# Mutations in a minibinder against a Streptococcus MarR family transcriptional regulator

Target sequence: MPKTVQEILDSRLFFAIKKLNRALDKLYEEVFQKVGLSPSQSSILIILEMENGKLHKELAKLLGVTAPTLTKMIEKLVRKGLVEIICEGRTKHVYLTDKGRKLTPQIRQAHAEVRQLFNKAVEYYPENLVDEINKITQQLKFCD

Starting binder sequence: GPGGPSAAELEEQLEVLEDFLKDDFEYLAWLRRRLAAAPGSDSDRRERIIAKIEDVLEEIESLQEMIAEVRAQM

The predicted pose of the binder on its target:
Amino acid sequence: MPKTVQEILDSRLFFAIKKLNRALDKLYEEVFQKVGLSPSQSSILIILEMENGKLHKELAKLLGVTAPTLTKMIEKLVRKGLVEIICEGRTKHVYLTDKGRKLTPQIRQAHAEVRQLFNKAVEYYPENLVDEINKITQQLKFCD
Amino acid sequence: GPGGPSAAELEEQLEVLEDFLKDDFEYLAWLRRRLAAAPGSDSDRRERIIAKIEDVLEEIESLQEMIAEVRAQM
């Protein structure tokens, strides 16, 4: 984080991205409130609907989170009855339950609603915006 | 010669900082509304919102200090 007024002014990209992230956060949270799950929790259910019984480690890699972070997310979903863990030898597989599968249509509708609201609100959208952001991200080397 | 920022530079610095502060207050207000609407039984959602509120409050304090520093130079 910048420590002086001048460093803040030089960090205008940082604050612009922060504002954008907050705007996106508000859009997603407002739509997903009716789902009763966070967007991240909802993504787990969608992934499992597409390929049930994924390995815990593969799911963590797909979501871009650490194994302990995924464990906490899965524990909350297990407590809600939406997924279950089945050990097959030394591996853990995550399965979508019938209760979890019943939520996926609502989750897909929420994603469609977010897309619709985004497209309605955003009149100007540069081609390749996501690609350019990803290129900058790769150059910055975010990992510790 | 050497010196601090010009009056025009100080005004620009203040406008940038006040814009950030305005955004922080608007986000804080939104977060507080989401917290009030979150059921008490949904502890997971409430914890996430509270953490964001704490982060924003800390940033607001930092921005207010920086704004005071800029104003002292004007």

Every structure and binding outcome here comes from prediction, and nothing was measured.

1. D44→I, in the binder's second helix, was predicted to be harmful. D44 had hydrogen-bonded to target Q41 and formed a salt bridge with target K76. Isoleucine can do neither, which may explain why the variant could not be placed reliably on the target.

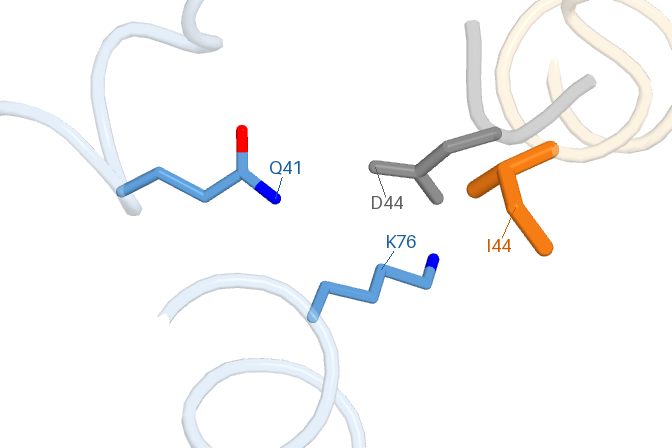
D44→I near target Q41 and K76, with the old side chain gray, the new one orange and target residues blue. Throughout, dashed lines are the polar contacts of just the one model drawn; some don't hold up in repeat predictions, and the text doesn't count them.

2. R48→W, also in helix 2, was predicted to be harmless. The arginine had only grazed target S38, and the tryptophan only grazed target E29. Binder R45 gained a salt bridge to target E29, while D44 lost its hydrogen bond to target Q41. The starting design was kept.

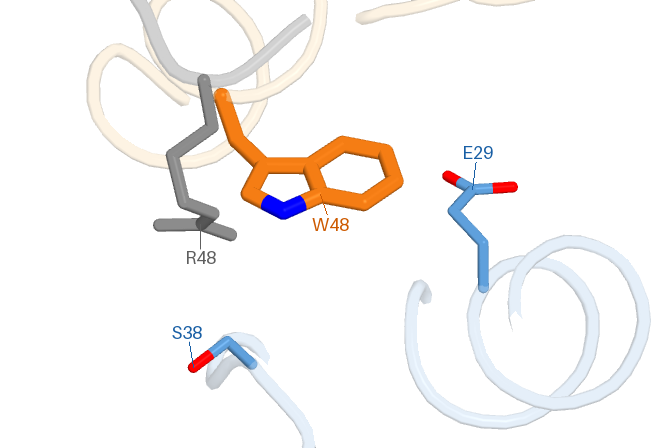
R48→W with target E29 and S38.

3. R45→H and E59→K together gave a predicted loss. In helix 2, R45 had hydrogen-bonded to the backbone of target Q33, and E59 had paired with target K18 and R22. No dependable binding arrangement emerged. Lysine probably repels that basic pair, although either mutation could be responsible.

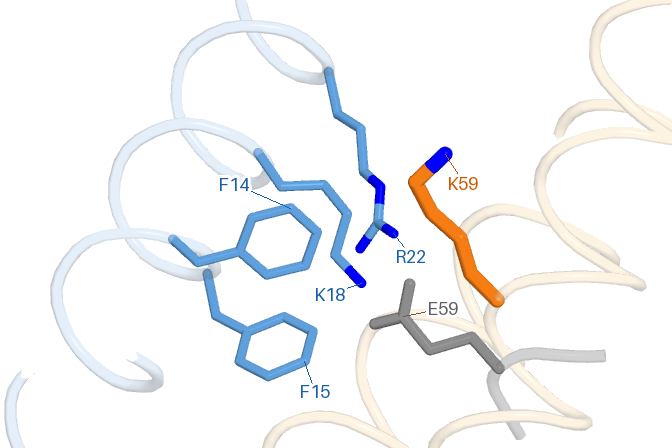
E59→K with target F14, F15, K18 and R22.

4. D23→E with E59→D left predicted binding about unchanged, and neither was kept. In helix 1, E23 still lay against target K19 but lacked the salt bridge to target R22. The shorter D59 still paired with target K18 and R22. The binder shifted, and its E12 and D19 lost their salt bridges.

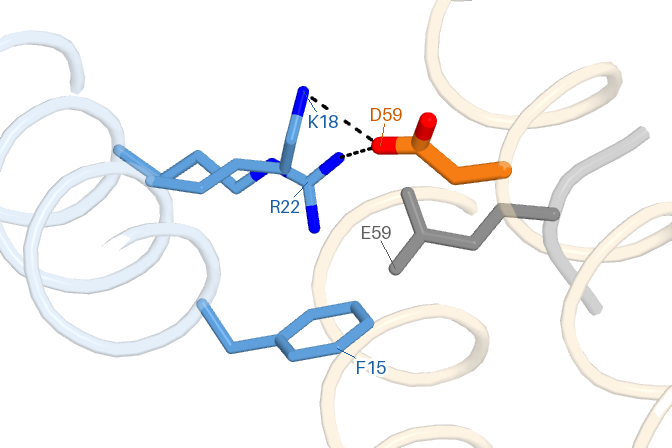
E59→D with target F15, K18 and R22.

5. The helix 1 pair D23→E and R34→L was predicted to be tolerated, but was not carried forward. E23 again missed the salt bridge to target R22, and leucine gave up the hydrogen bond to target Q33. A new salt bridge from binder R48 to target E29 may have compensated.

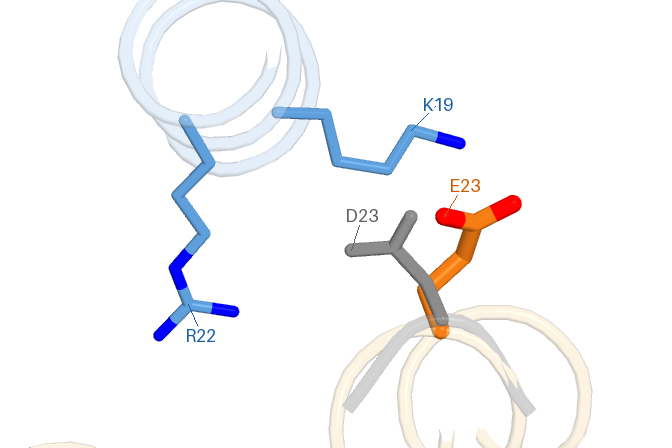
D23→E with target K19 and R22.

6. P5→L with Q13→W produced a large predicted gain and became the best design so far. In the binder's N-terminal loop, P5 had made no lasting contact, whereas L5 rested against target K3, T4 and I8. In helix 1, Q13 had touched target L9, while W13 spread across target M1, P2, I8, S11 and F15. Burying this largely nonpolar patch probably helped, though the mutations' shares were not separated.

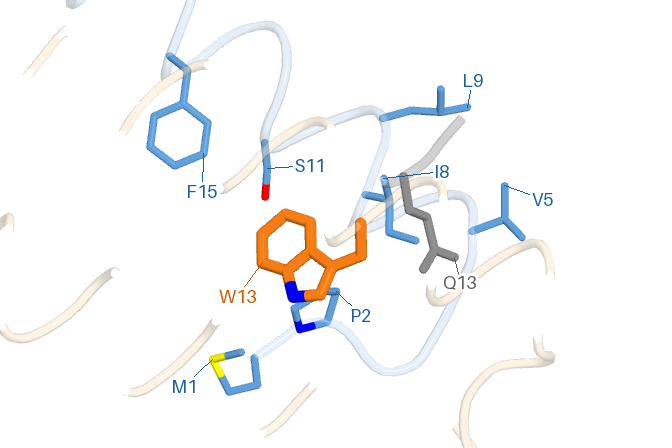
Q13→W with target M1, P2, I8, L9, S11 and F15.

7. With D19→E in helix 1, the variant was expected to be a weaker binder than the best design so far. Both acids formed a salt bridge with target K19, and binder R45 gained a hydrogen bond to target Q33, so the contacts did not explain the loss.

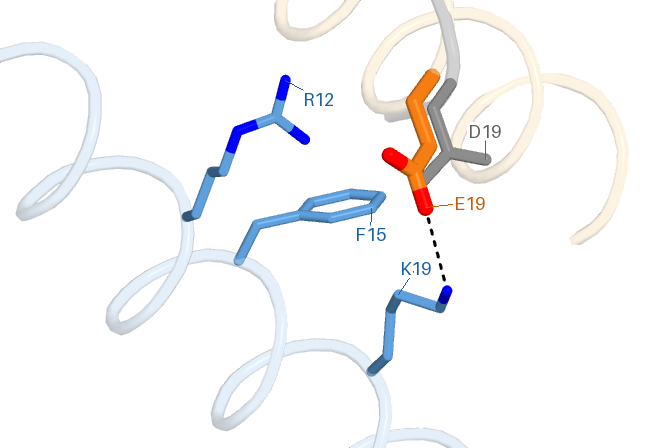
D19→E with target R12, F15 and K19.

8. W13→Q and K52→R were predicted to be very damaging together, and the model found no convincing placement. Glutamine removed the broad ring covering the target's N-terminal patch. In helix 2, arginine retained the charge with which K52 had paired with target D25, making the tryptophan's removal the likelier, though unproven, cause.

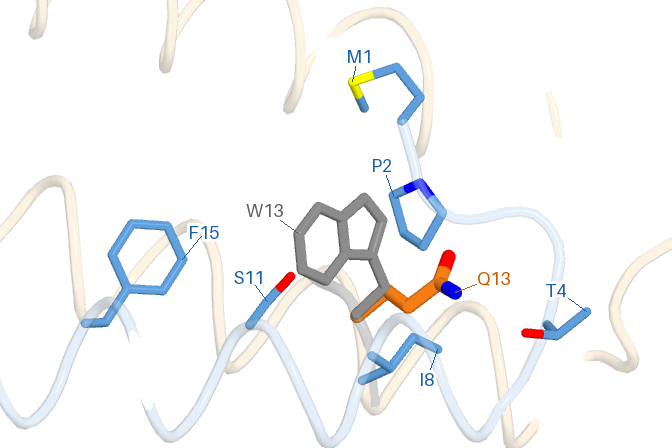
W13→Q, overlaid on the earlier design's pose, with target M1, P2, I8, S11 and F15.

9. A large predicted loss followed F20→Y with R45→Q. In helix 1, F20 had nestled against target F15, K18 and K19; tyrosine lost K18. Q45 only brushed target Q33, whose backbone R45 had bound, and binder L5 and W13 lost some packing. The added hydroxyl may suit this nonpolar contact poorly, but its effect was not isolated.

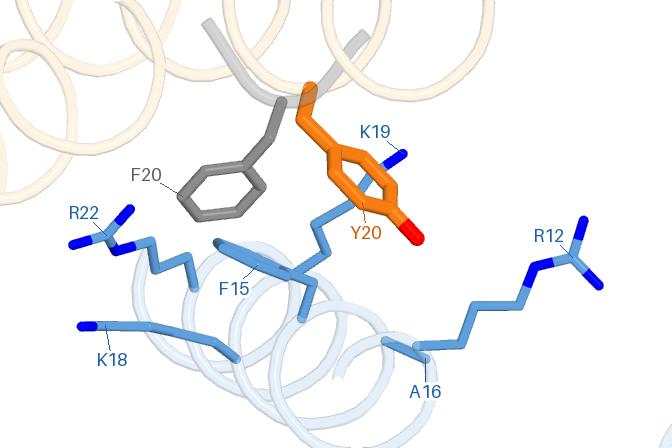
F20→Y with target F15, K18, K19 and R22.

10. The variant carrying W13→Q and E54→R was expected to be a much weaker binder. Q13 reached target V5, I8 and L9 in place of the tryptophan's wider patch, and binder L5 came away from target T4 and I8. Position 54 in helix 2 had no persistent contact either way, which pointed toward position 13.

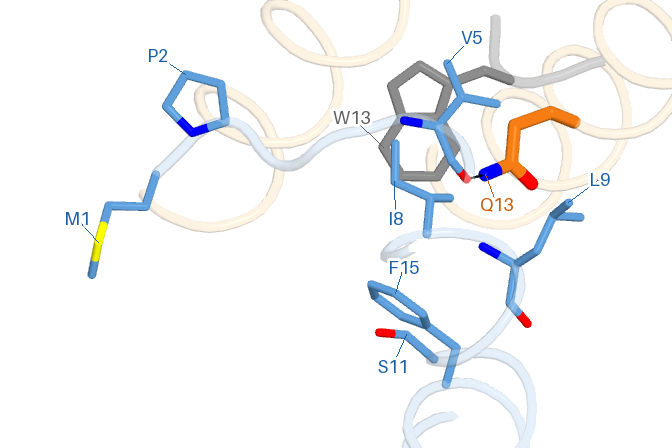
W13→Q with target M1, P2, V5, I8, L9 and F15.

11. V16→E with V56→Q was predicted to be harmful. In helix 1, V16 had touched target R12 and F15; glutamate gained a salt bridge to the former but left the latter. Position 56 in helix 2 only skimmed target R22 before and after. The new ion pair may not have repaid the lost nonpolar packing.

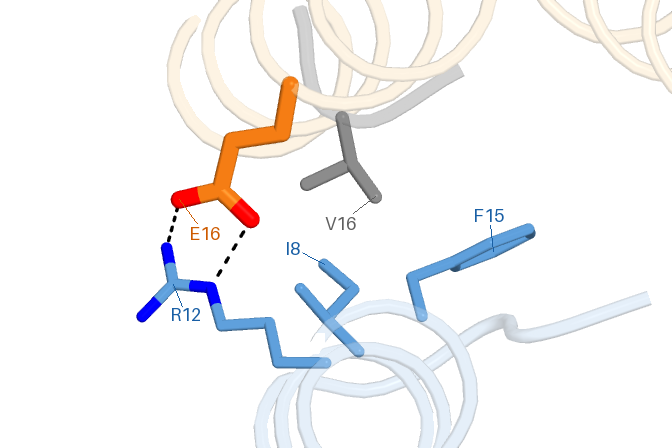
V16→E with target I8, R12 and F15.

12. V16→F alone gave a predicted loss. Phenylalanine met target R12 and F15 as valine had, but binder E12 lost contact with target I8, and W13 with target M1. The larger ring may have disturbed its neighbours' fit.

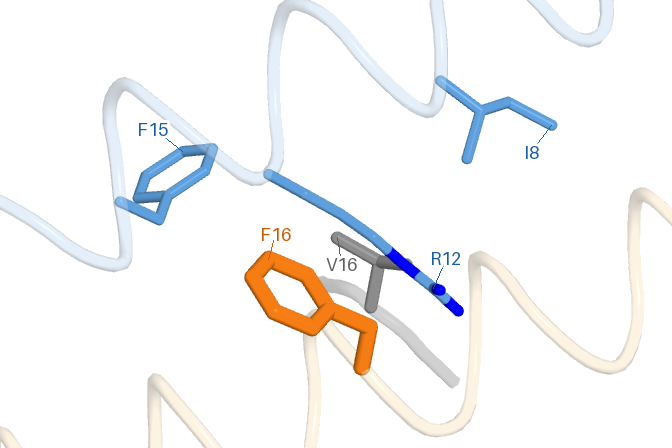
V16→F with target I8, R12 and F15.

13. D19→Y was predicted to be strongly damaging. The salt bridge to target K19 disappeared, and tyrosine found no stable partner. The binder shifted, and although its D23 now paired with target K19, L5 left target K3, T4 and I8. The aspartate seemed to help hold helix 1 in register.

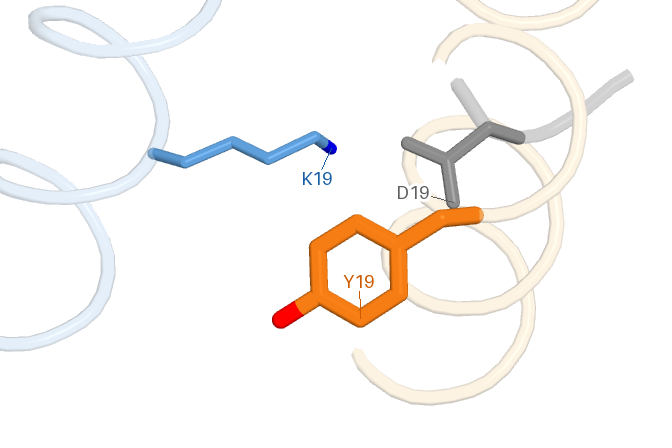
D19→Y with target K19.

14. Combining D19→N and Y27→R in helix 1 brought a large predicted loss, with no trustworthy model of the complex. Asparagine removed the charge facing target K19. Y27 had lain against target R22 and K26 and hydrogen-bonded to target D25; arginine put a positive charge beside those basic residues. Either change could have hurt.

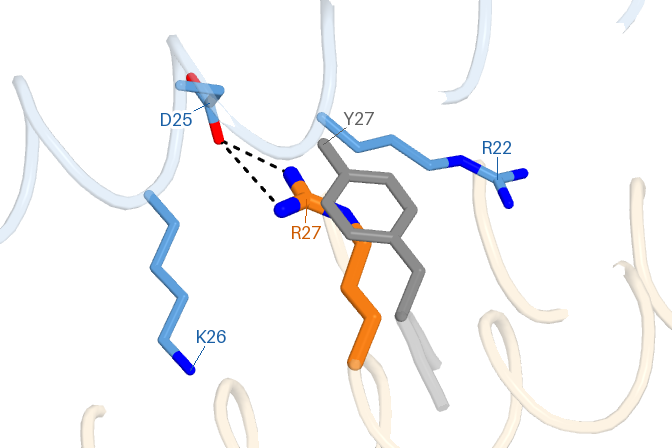
Y27→R with target R22, D25 and K26.

15. D23→Q was expected to make a weaker binder. Glutamine stayed against target K19 but lost the salt bridge to target R22. Glutamate had also lost that bridge in the tolerated variants 4 and 5, so negative charge here may matter more than the particular pairing.

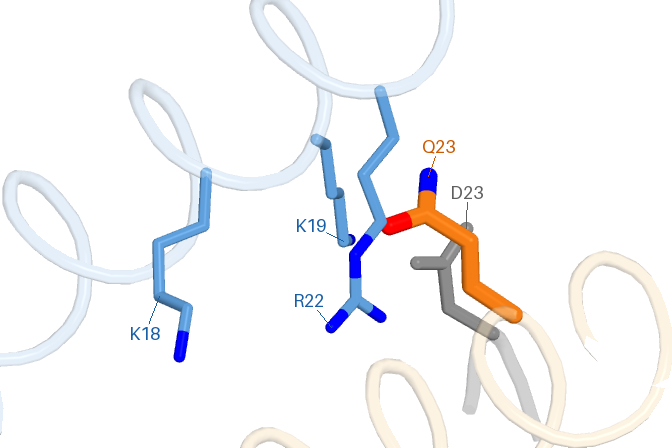
D23→Q with target K18, K19 and R22.

16. W13→Q with E65→I was predicted to be harmful. Of the tryptophan's partners, glutamine retained only target I8, while position 65 in helix 2 did not engage the target in either form. Variants 8, 10 and 16 all paired this reversal with different mutations and all lost ground, suggesting that W13 mattered.

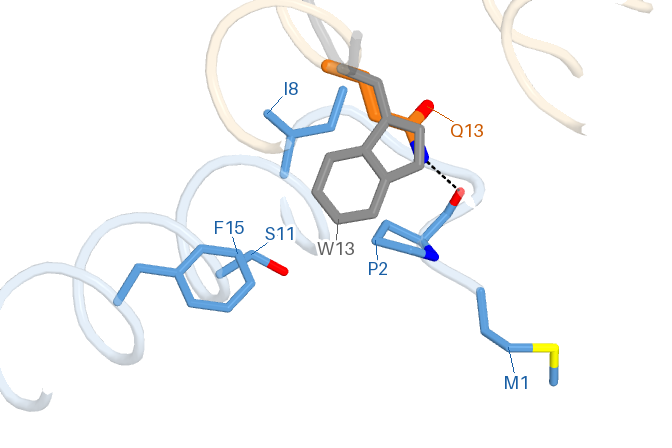
W13→Q with target M1, P2, I8, S11 and F15.

17. R34→K with L63→V was predicted to be advantageous, replacing variant 6 as the best design so far. There, R34 had formed a salt bridge with target E29; lysine paired with target E30 instead and kept the hydrogen bond to target Q33. Binder W30 also gained packing against target E30. Position 63 in helix 2 had no sustained contact before or after, but an indirect contribution remained possible.

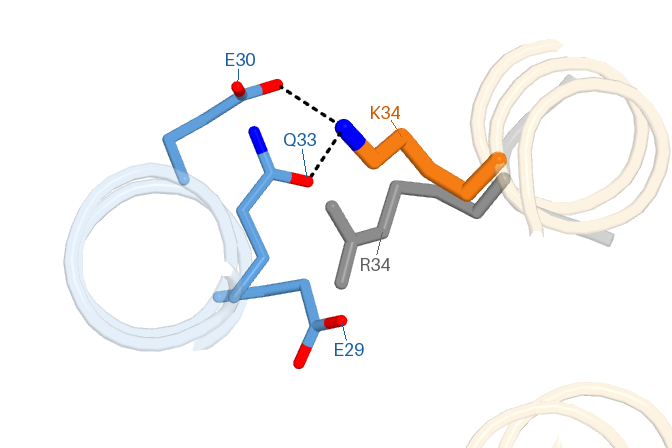
R34→K with target E29, E30 and Q33.

18. D24→S in helix 1 gave a predicted gain and was carried into the best design so far. A hydrogen bond to target R22 replaced a salt bridge, which does not by itself explain the improvement. With binder D23 and E59 already pairing with that arginine, a small neutral residue may have eased crowding among the acids.

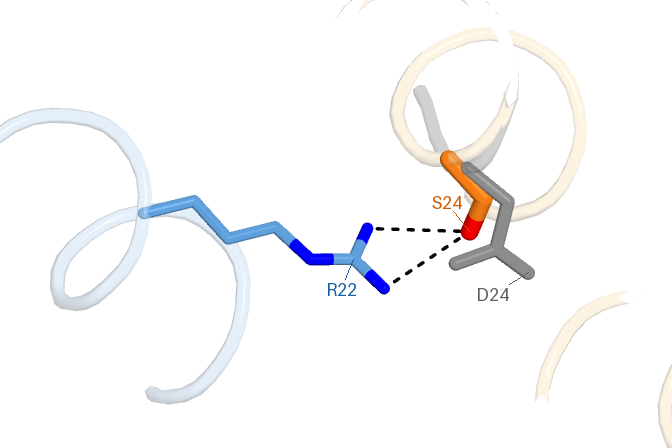
D24→S with target R22.

19. Y27→Q with R48→Q was predicted to be damaging. Q27 still touched target R22 but lost the packing against target K26 and the hydrogen bond to target D25. R48 had rested on target S38, whereas Q48 scarcely reached target K76. Binder D44 also lost its polar links to target Q41, K76 and K80, so both mutations may have contributed.

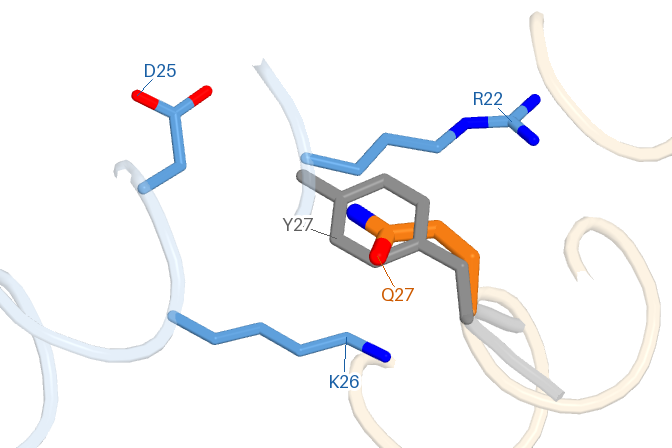
Y27→Q with target R22, D25 and K26.

The best design overall was variant 18, carrying P5→L, Q13→W, D24→S, R34→K and L63→V. It was expected to be a far stronger binder than the starting design, and its interface was modelled with confidence.

Final binder sequence: GPGGLSAAELEEWLEVLEDFLKDSFEYLAWLRRKLAAAPGSDSDRRERIIAKIEDVLEEIESVQEMIAEVRAQM

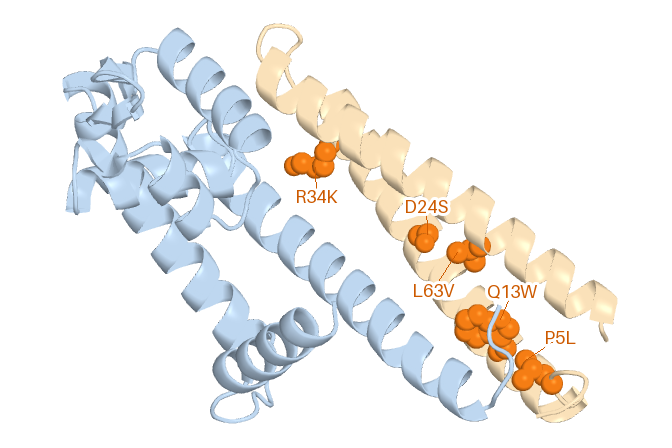
The final complex, with the target pale blue, the binder pale orange and side chains that differ from the start as orange spheres.

The predictions favored, above all, nonpolar cover for the target's N-terminal patch, from M1 to F15. Leucine at binder position 5 and tryptophan at 13 supplied it, alongside a compact valine at 16 and phenylalanine at 20. Opposite target K18, K19 and R22, they favored aspartate specifically at binder position 19, acids at 23 and 59, and a small neutral hydrogen-bonding residue at 24. Farther along, the preferred design set Y27 against target R22, D25 and K26, W30 and K34 against target E30, and D44 against target Q41, K76 and K80.

Single mutations argued against a hydrophobic residue at binder position 44, a bulky ring at 16, a longer or aromatic side chain at 19, and loss of charge at 23. Paired mutations argued repeatedly against giving up W13 and, less conclusively, against an acid at 16, a hydroxyl on the ring at 20, replacing Y27, or reversing the charge at 59.